# Fitting a nanobody to the helices of a ferritin-like protein

A helical surface that mixes charged and nonpolar side chains poses an awkward chemical problem: a binder has to cover the greasy patches without stripping water from charges it cannot pair. The site here, on a ferritin-like domain-containing protein from Hyphomicrobiales, was such a surface, with leucine, valine and proline set among glutamates and lysines.

The target sequence was: MAIQNMNDLFLYQLKDIYFAENQIVKALPKMSEKAIAPGLSEAFDAHLTETEEHVARLNRIFELIGQQPHGEECPAIEGIIEEAEELMGQIDRENTLDAALIAAAQAVEHYEITRYGTLAAWAGALGLDEVADILMQTLEEEHAADAALTDLGTDRINAASVDEIEEFKAAAG

The starting nanobody (VHH) was: QVQLQESGGGLVQPGGSLRLSCAASGSTSRIVLMGWYRQPPGKQREWVATILRVGKPYYADSVKGRFAISRDNAKNTVYLQMNDLKPEDTAVYYCNAITPDDDSWGQGTQVTVSS

In silico complex, binder last:
Amino acid sequence: MAIQNMNDLFLYQLKDIYFAENQIVKALPKMSEKAIAPGLSEAFDAHLTETEEHVARLNRIFELIGQQPHGEECPAIEGIIEEAEELMGQIDRENTLDAALIAAAQAVEHYEITRYGTLAAWAGALGLDEVADILMQTLEEEHAADAALTDLGTDRINAASVDEIEEFKAAAG
Amino acid sequence: QVQLQESGGGLVQPGGSLRLSCAASGSTSRIVLMGWYRQPPGKQREWVATILRVGKPYYADSVKGRFAISRDNAKNTVYLQMNDLKPEDTAVYYCNAITPDDDSWGQGTQVTVSS
């Protein structure tokens, strides 16, 4: 109930990201199965392995701070994933589906980048140097995953969907 | 659905060894993470070890160097080799597997280390 200090806030947000990572571990195989472009499916599979490592690192972080691994429900990640699932269920065009998958995945990555950046800074301020180092390693991996998605989106999949956008503007216009 | 069955628990003297097994059945090709947790008497369940699909292991500090987790993908089985056992290792040990649809847990196997 009460968050009375930085230690309480850090622990609460750590539990929040732990829940989020476990949800992402469940979501990535489903996204990989739906991806049409081989490079996109491969990117999701590679990131799944990284996300498994992130969960294992969080288990270690909990141990380092004398706490049991435990998730607090994260409405933000649940909303991002739920919106993505609803949208993907409505899309028939292959290139449009891949574009939606990339957009959903990047929303997830930027949520994680924000949380890990904050957690790493708080861990440093709390004098938890090993914890901060572990969190920074995960943050770097999340940045790399986001960059890979940007490359896939701007080069192939989003470019293929641009013709559909131009058709829309012409019809509206 | 994945069903998990642990085995290999028992009574052992301090310094002894046990090997726990966790056999997975059902939709085993969808398993992402597997691991071991334990619940000491009167305490909350605690993490022991995790193994990734690619076989990379992670350990709690309290068991590092004494326990080894491994998996045999052909048998859909994960193992926990426990060496140099101590009274504080006494617990019910649970196998866990994460799939895209839910978290699966075994029923547990009792490990008792007593002098």

All structures and outcomes here came from computed predictions, with no affinities measured. Residues are numbered sequentially along each chain, not by an antibody scheme. Each step made swaps in the parent sequence, the best binder up to that point, and was compared with it.

Step 1. With L33I in CDR1 and R53H in CDR2, the binder was predicted to grip the target far better. I33 kept the leucine's packing against target E52 and V55. H53 traded the arginine's salt bridge to target E52 for a hydrogen bond, kept the backbone bond, and extended its packing from target L48 to T49 and E52. A compact ring may have suited this patch better than a flexible charge, though neither swap was tested alone. Both were carried forward.

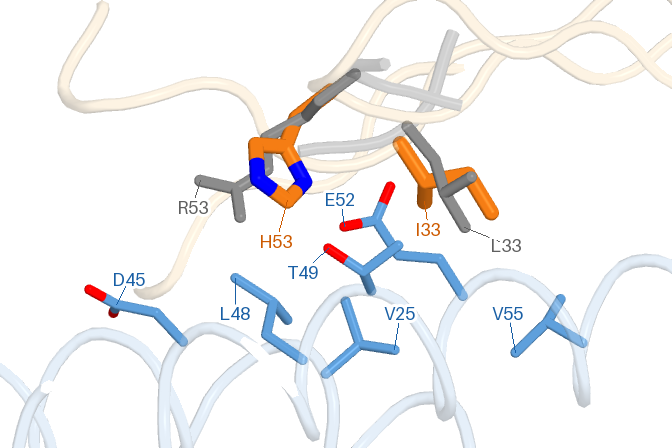
R53H and L33I near target L48, T49, E52 and V55, with old side chains gray, new ones orange and target residues blue. These views use one predicted model apiece and draw its polar contacts as dashes; a bond that most other predictions lack is treated as absent in the text.

Step 2. When L52D and H53S were made in CDR2, predicted recognition deteriorated sharply. Binder L52 had rested against target E52 and E53, so an aspartate there would probably face repulsion, while serine would lack the reach of the histidine ring. No reliable pose emerged to confirm either idea, and the parent sequence stayed.

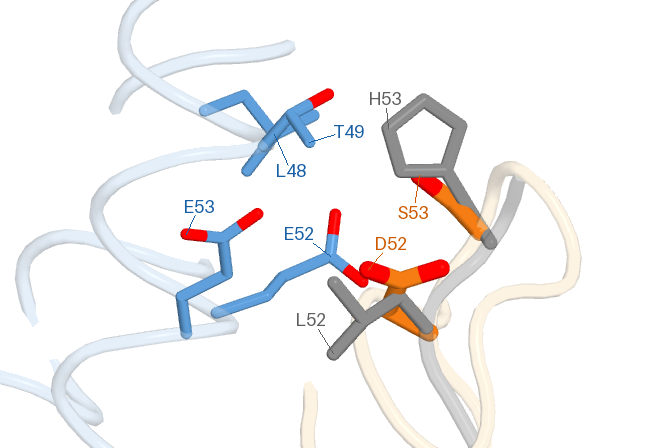
L52D and H53S laid onto the earlier pose, beside target L48, T49, E52 and E53.

Step 3. V32P, L52E and D102K probably left the binder holding on far less tightly, according to the model. The variant could not be placed with confidence. Proline may have distorted CDR1 where V32 had met target V25, L48 and E52, and glutamate again put an acid opposite acids. Binder D102 in CDR3 had only grazed target K26. None was kept.

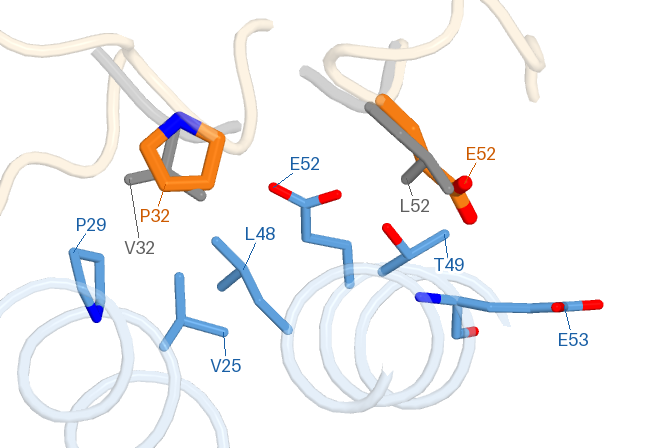
V32P and L52E with target V25, L48, E52 and E53.

Step 4. The complex bearing R30N and T99I was predicted to be far looser than with the parent sequence. Binder R30 in CDR1 had only brushed target P29 and L48, as T99 in CDR3 had brushed target K26. Such faint contacts did not explain the loss, and the variant, which had no dependable pose, was dropped.

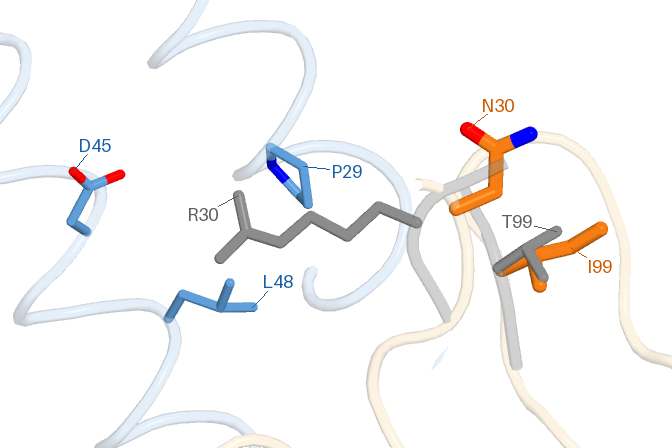
T99I and R30N with target P29, D45 and L48.

Step 5. With V32W and L52K, the modelled grip was far worse. No convincing pose was found. Tryptophan may have been too large for the valine's place against target V25 and L48. Lysine looked complementary to target E52 and E53, but any attraction failed to rescue the pair, which was discarded.

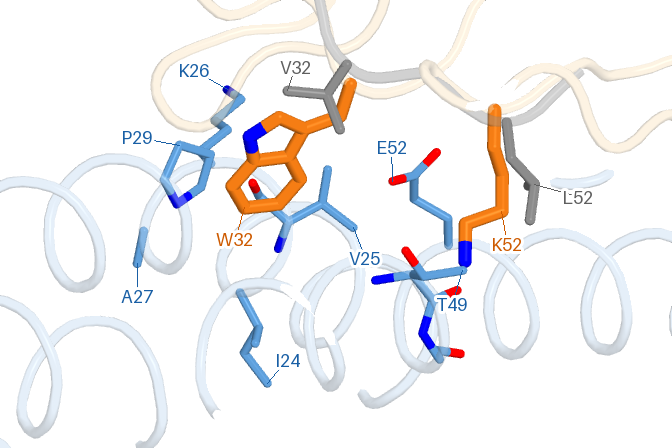
V32W and L52K laid onto the earlier pose, near target V25, P29, T49 and E52.

Step 6. Once T50Y and P100E were made, computed recognition deteriorated. Binder T50 in CDR2 had touched target A56 and hydrogen-bonded to N59, while P100 in CDR3 had sat on target P29 and K30. The nanobody now docked differently: Y50 met target M136 and L139 and hydrogen-bonded to H143, and E100 skimmed target T114 and T118. The original site perhaps could not accommodate the pair, and the parent sequence stood.

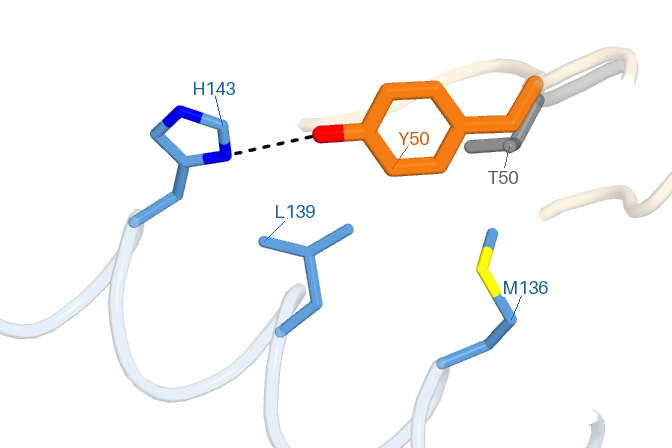
T50Y near target M136, L139 and H143, with the old binder laid onto the new pose.

Step 7. Y58I and T99S were expected to leave binding far weaker. Binder Y58 in CDR2 had lain across target E53 and A56, a contact that the shorter isoleucine might not reproduce. Binder T99 had hardly reached the target but may have shaped its loop. The variant had no trustworthy pose and was set aside.

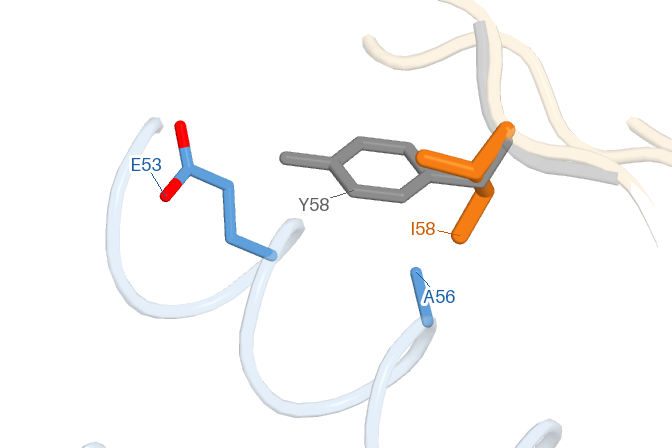
Y58I laid onto the earlier pose, beside target E53 and A56.

Step 8. The complex bearing R30F, V32T and V54I was predicted to be far tighter than with the parent sequence. F30 packed against target P29 and L48, which arginine had merely grazed, and I54 in CDR2 made fuller contact with target T49. T32 still met target V25 and L48, though no longer E52. The added nonpolar contact plausibly outweighed the loss of binder D103's salt bridge to target K26. All three swaps entered the parent sequence.

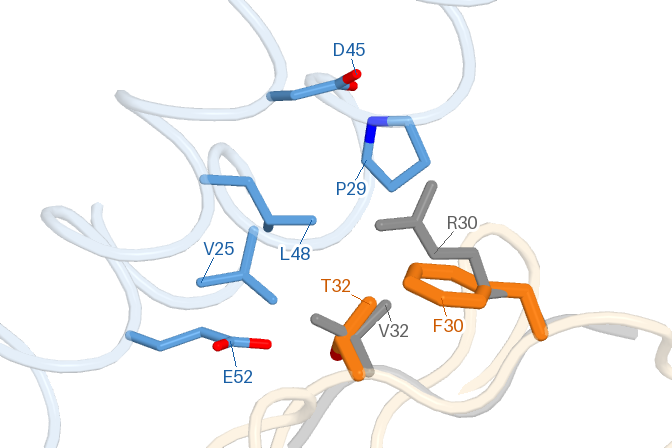
V32T and R30F with target V25, P29, L48 and E52.

Step 9. With F30R and T32N, the binder was modelled as gripping far worse. R30 only skimmed target P29 and D45, and N32 made no lasting contact. Both CDR1 positions had thus let go of the patch formed by target V25, P29 and L48, presumably because strongly polar side chains covered it poorly. Neither swap was kept.

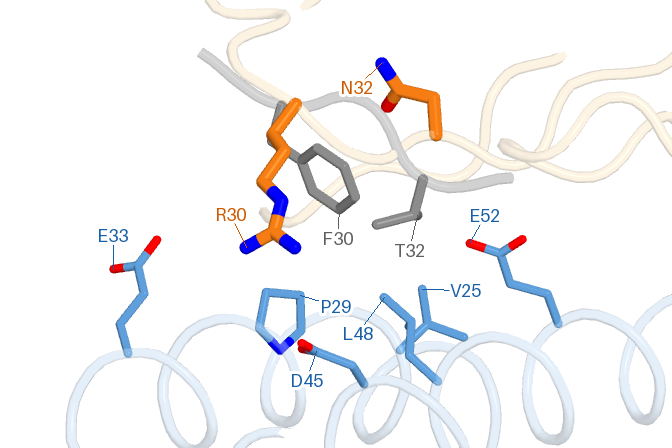
T32N and F30R with target V25, P29, D45 and L48.

Step 10. When Y58W and D102L were made, predicted recognition fell steeply. Tryptophan may have crowded the tyrosine's spot against target A56, and leucine removed a negative charge lying near target K26. Without a credible pose these remained guesses, and the parent sequence was retained.

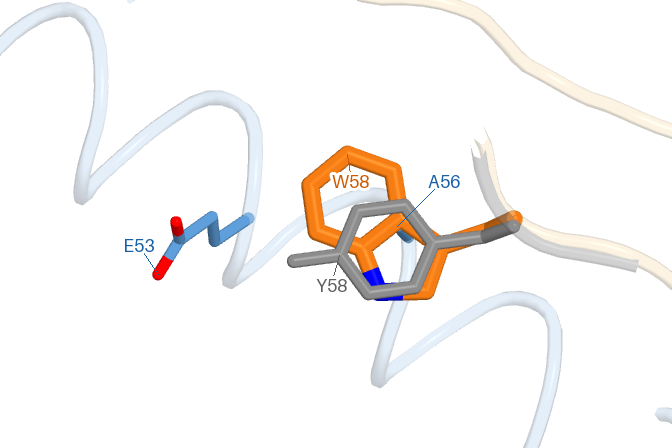
Y58W laid onto the earlier pose, next to target E53 and A56.

Step 11. F30L and D101E left the binder far less tightly bound in the prediction. Leucine scarcely reached target P29 and L48, suggesting that being nonpolar was no substitute for the ring's breadth. In CDR3, binder D101 had formed a salt bridge with target K30, whereas the longer E101 found no steady partner despite its identical charge. Both swaps were dropped.

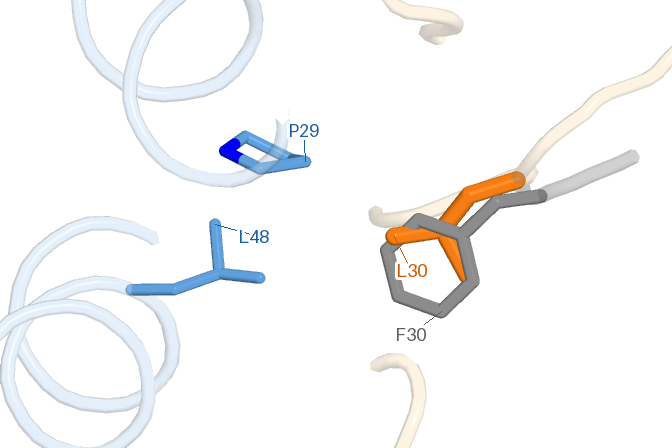
F30L with target P29 and L48.

Step 12. The complex bearing T50L, Y58E and D101L was computed to be far looser. It had no settled pose, but the leucines could supply neither T50's hydrogen bond to target N59 nor D101's salt bridge to target K30. Glutamate at binder position 58 would also bring a like charge near target E53. The parent sequence stayed.

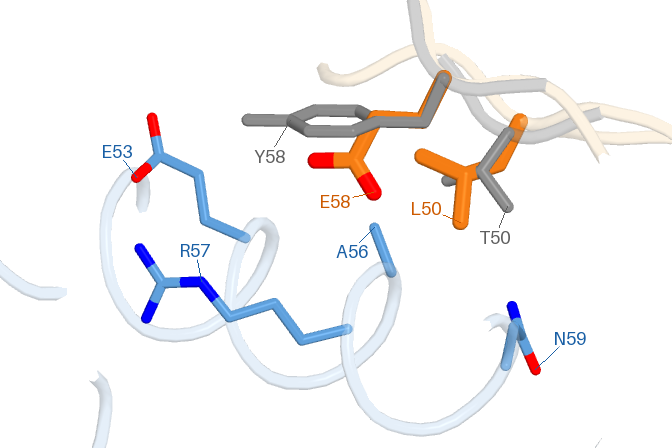
T50L and Y58E laid onto the earlier pose, near target E53, A56, R57 and N59.

Step 13. With I98L and P100R in CDR3, the predicted grip was far worse. Some contacts looked promising, since L98 added target V25 to N22 and K26, and R100 formed a salt bridge with target E33. However, the proline's contact with target P29 and backbone hydrogen bond to K30 vanished, as did framework contacts with target N59 and Q68. The new bridge apparently could not compensate, and neither swap was adopted.

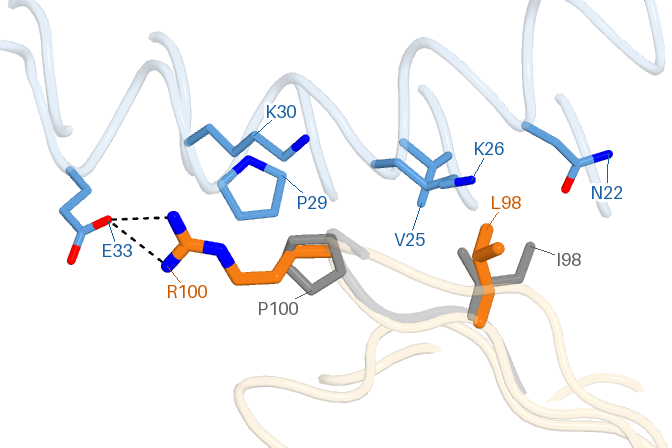
P100R and I98L with target N22, V25, K26, P29, K30 and E33.

Step 14. Once F30R and H53R restored two starting residues, modelled recognition deteriorated greatly. R53 regained its salt bridge to target E52 and hydrogen-bonded to T49, but packed only against L48. Binder R30 left target P29 and L48 for glancing contact with K30 and E33. The rings' packing seemed worth more than the recovered charge pairing, and both rings stayed.

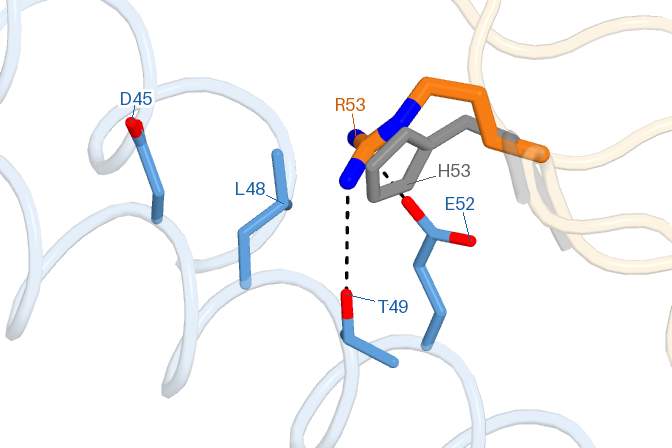
H53R with target D45, L48, T49 and E52.

Step 15. F30R and D103G were expected to leave the binder far more weakly attached. No pose could be assigned reliably. Removing the phenylalanine from target P29 and L48 was one plausible cause. Binder D103 had barely reached target K26, though glycine might have made CDR3 floppier. The pair was discarded.

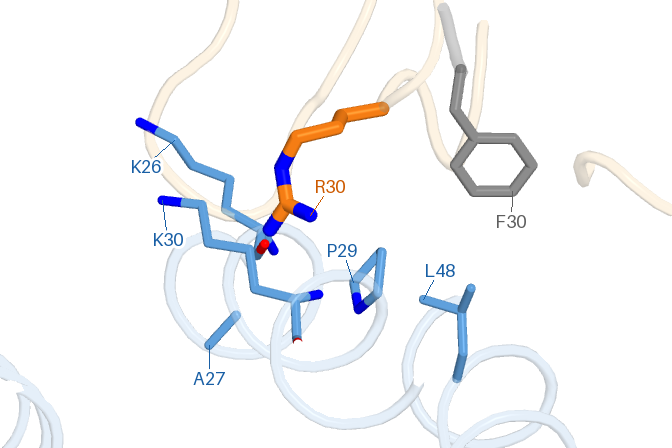
F30R laid onto the earlier pose, near target K26, P29, K30 and L48.

Step 16. The complex bearing I54H and P100Y was predicted to be far looser. H54 still met target T49, and Y100 covered target P29 and K30 while adding packing and a hydrogen bond at E33. As in step 13, though, the backbone bond to target K30 and framework contacts with target N59 and Q68 disappeared. Proline may have helped seat the whole nanobody. The parent sequence was unchanged.

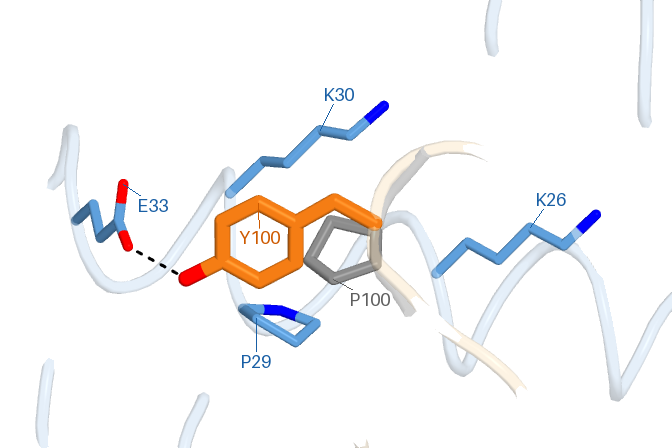
P100Y with target K26, P29, K30 and E33.

Step 17. With T50K and P100V, the computed grip was far worse. Lysine was perhaps too long for the threonine's place by target A56 and N59, and valine lacked the proline's backbone constraint beside target P29 and K30. The pose was too uncertain to check either explanation, and neither swap was kept.

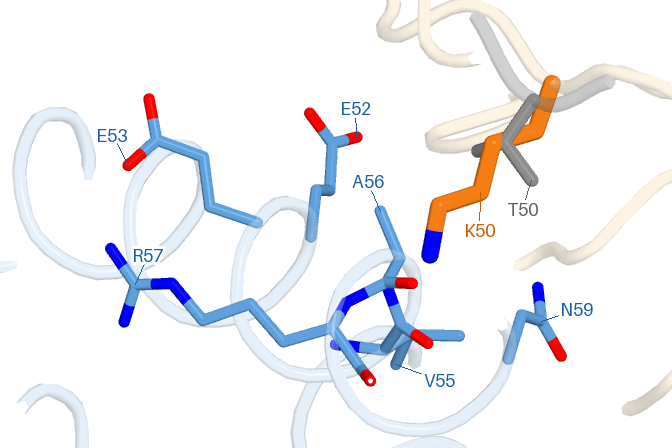
T50K laid onto the earlier pose, near target E52, V55, A56 and N59.

Step 18. When T28V and M34A were made in CDR1, predicted recognition improved. Neither position touched the target steadily before or after, although framework W47 gained packing against target E63. The swapped residues' contacts did not explain the gain, which may have reflected a change in how the binder sat. Both swaps were kept.

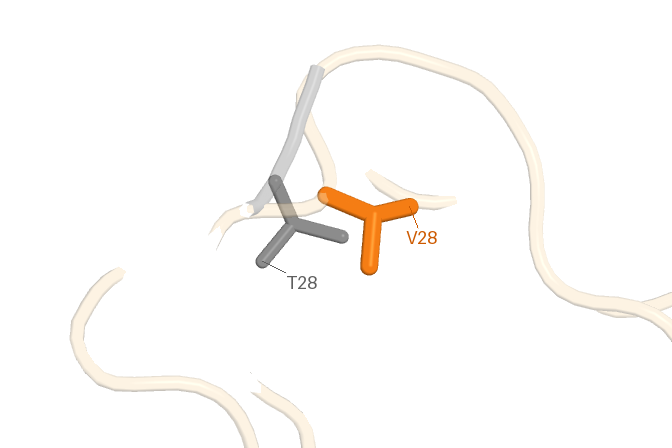
T28V, with no target residue close enough to be drawn.

The best design carried T28V, R30F, V32T, L33I, M34A, R53H and V54I. It had a confidently modelled interface and was predicted to bind far better than the starting nanobody.

Its sequence was: QVQLQESGGGLVQPGGSLRLSCAASGSVSFITIAGWYRQPPGKQREWVATILHIGKPYYADSVKGRFAISRDNAKNTVYLQMNDLKPEDTAVYYCNAITPDDDSWGQGTQVTVSS

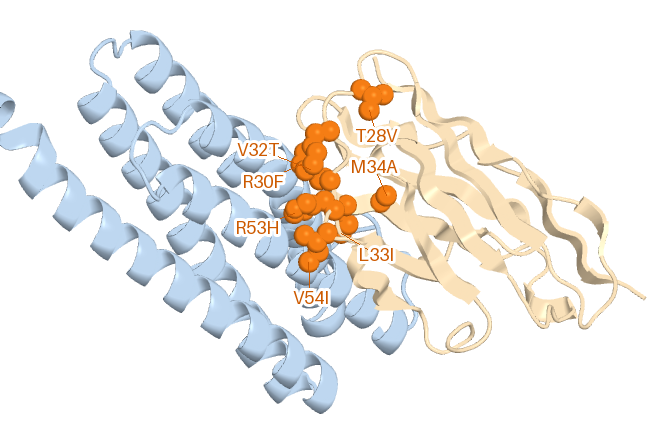
The whole final complex, with the target pale blue, the binder pale orange and side chains that differ from the start as orange spheres.

Against this target, the predictions favored close packing over its V25, P29, L48 and T49. On the binder, that meant an aromatic ring at 30, a small branched residue at 32 and isoleucine at 54. Around target E52 and E53, they favored binder I33 and L52 for packing, H53 and Y58 for rings that also hydrogen-bond, and K56 for a salt bridge. In CDR3, I98 covered target N22, V25 and K26, while P100 held target P29 and K30. The small hydroxyl-bearing binder T50 paired with target N59, and framework Y37, Q44, R45, W47 and D61 extended the interface across target Y18, N59, R60, E63, Q68 and P69.

The predictions disfavored variants with a charge at binder position 52, larger residues at 50, or replacements for F30, Y58 or P100, and new salt bridges did not rescue variants that gave up established packing. Because swaps always came in groups, each preference remained an inference. Together they favored a binder that covers the target's nonpolar patches closely and preserves the backbone hydrogen bonds to its E52 and K30.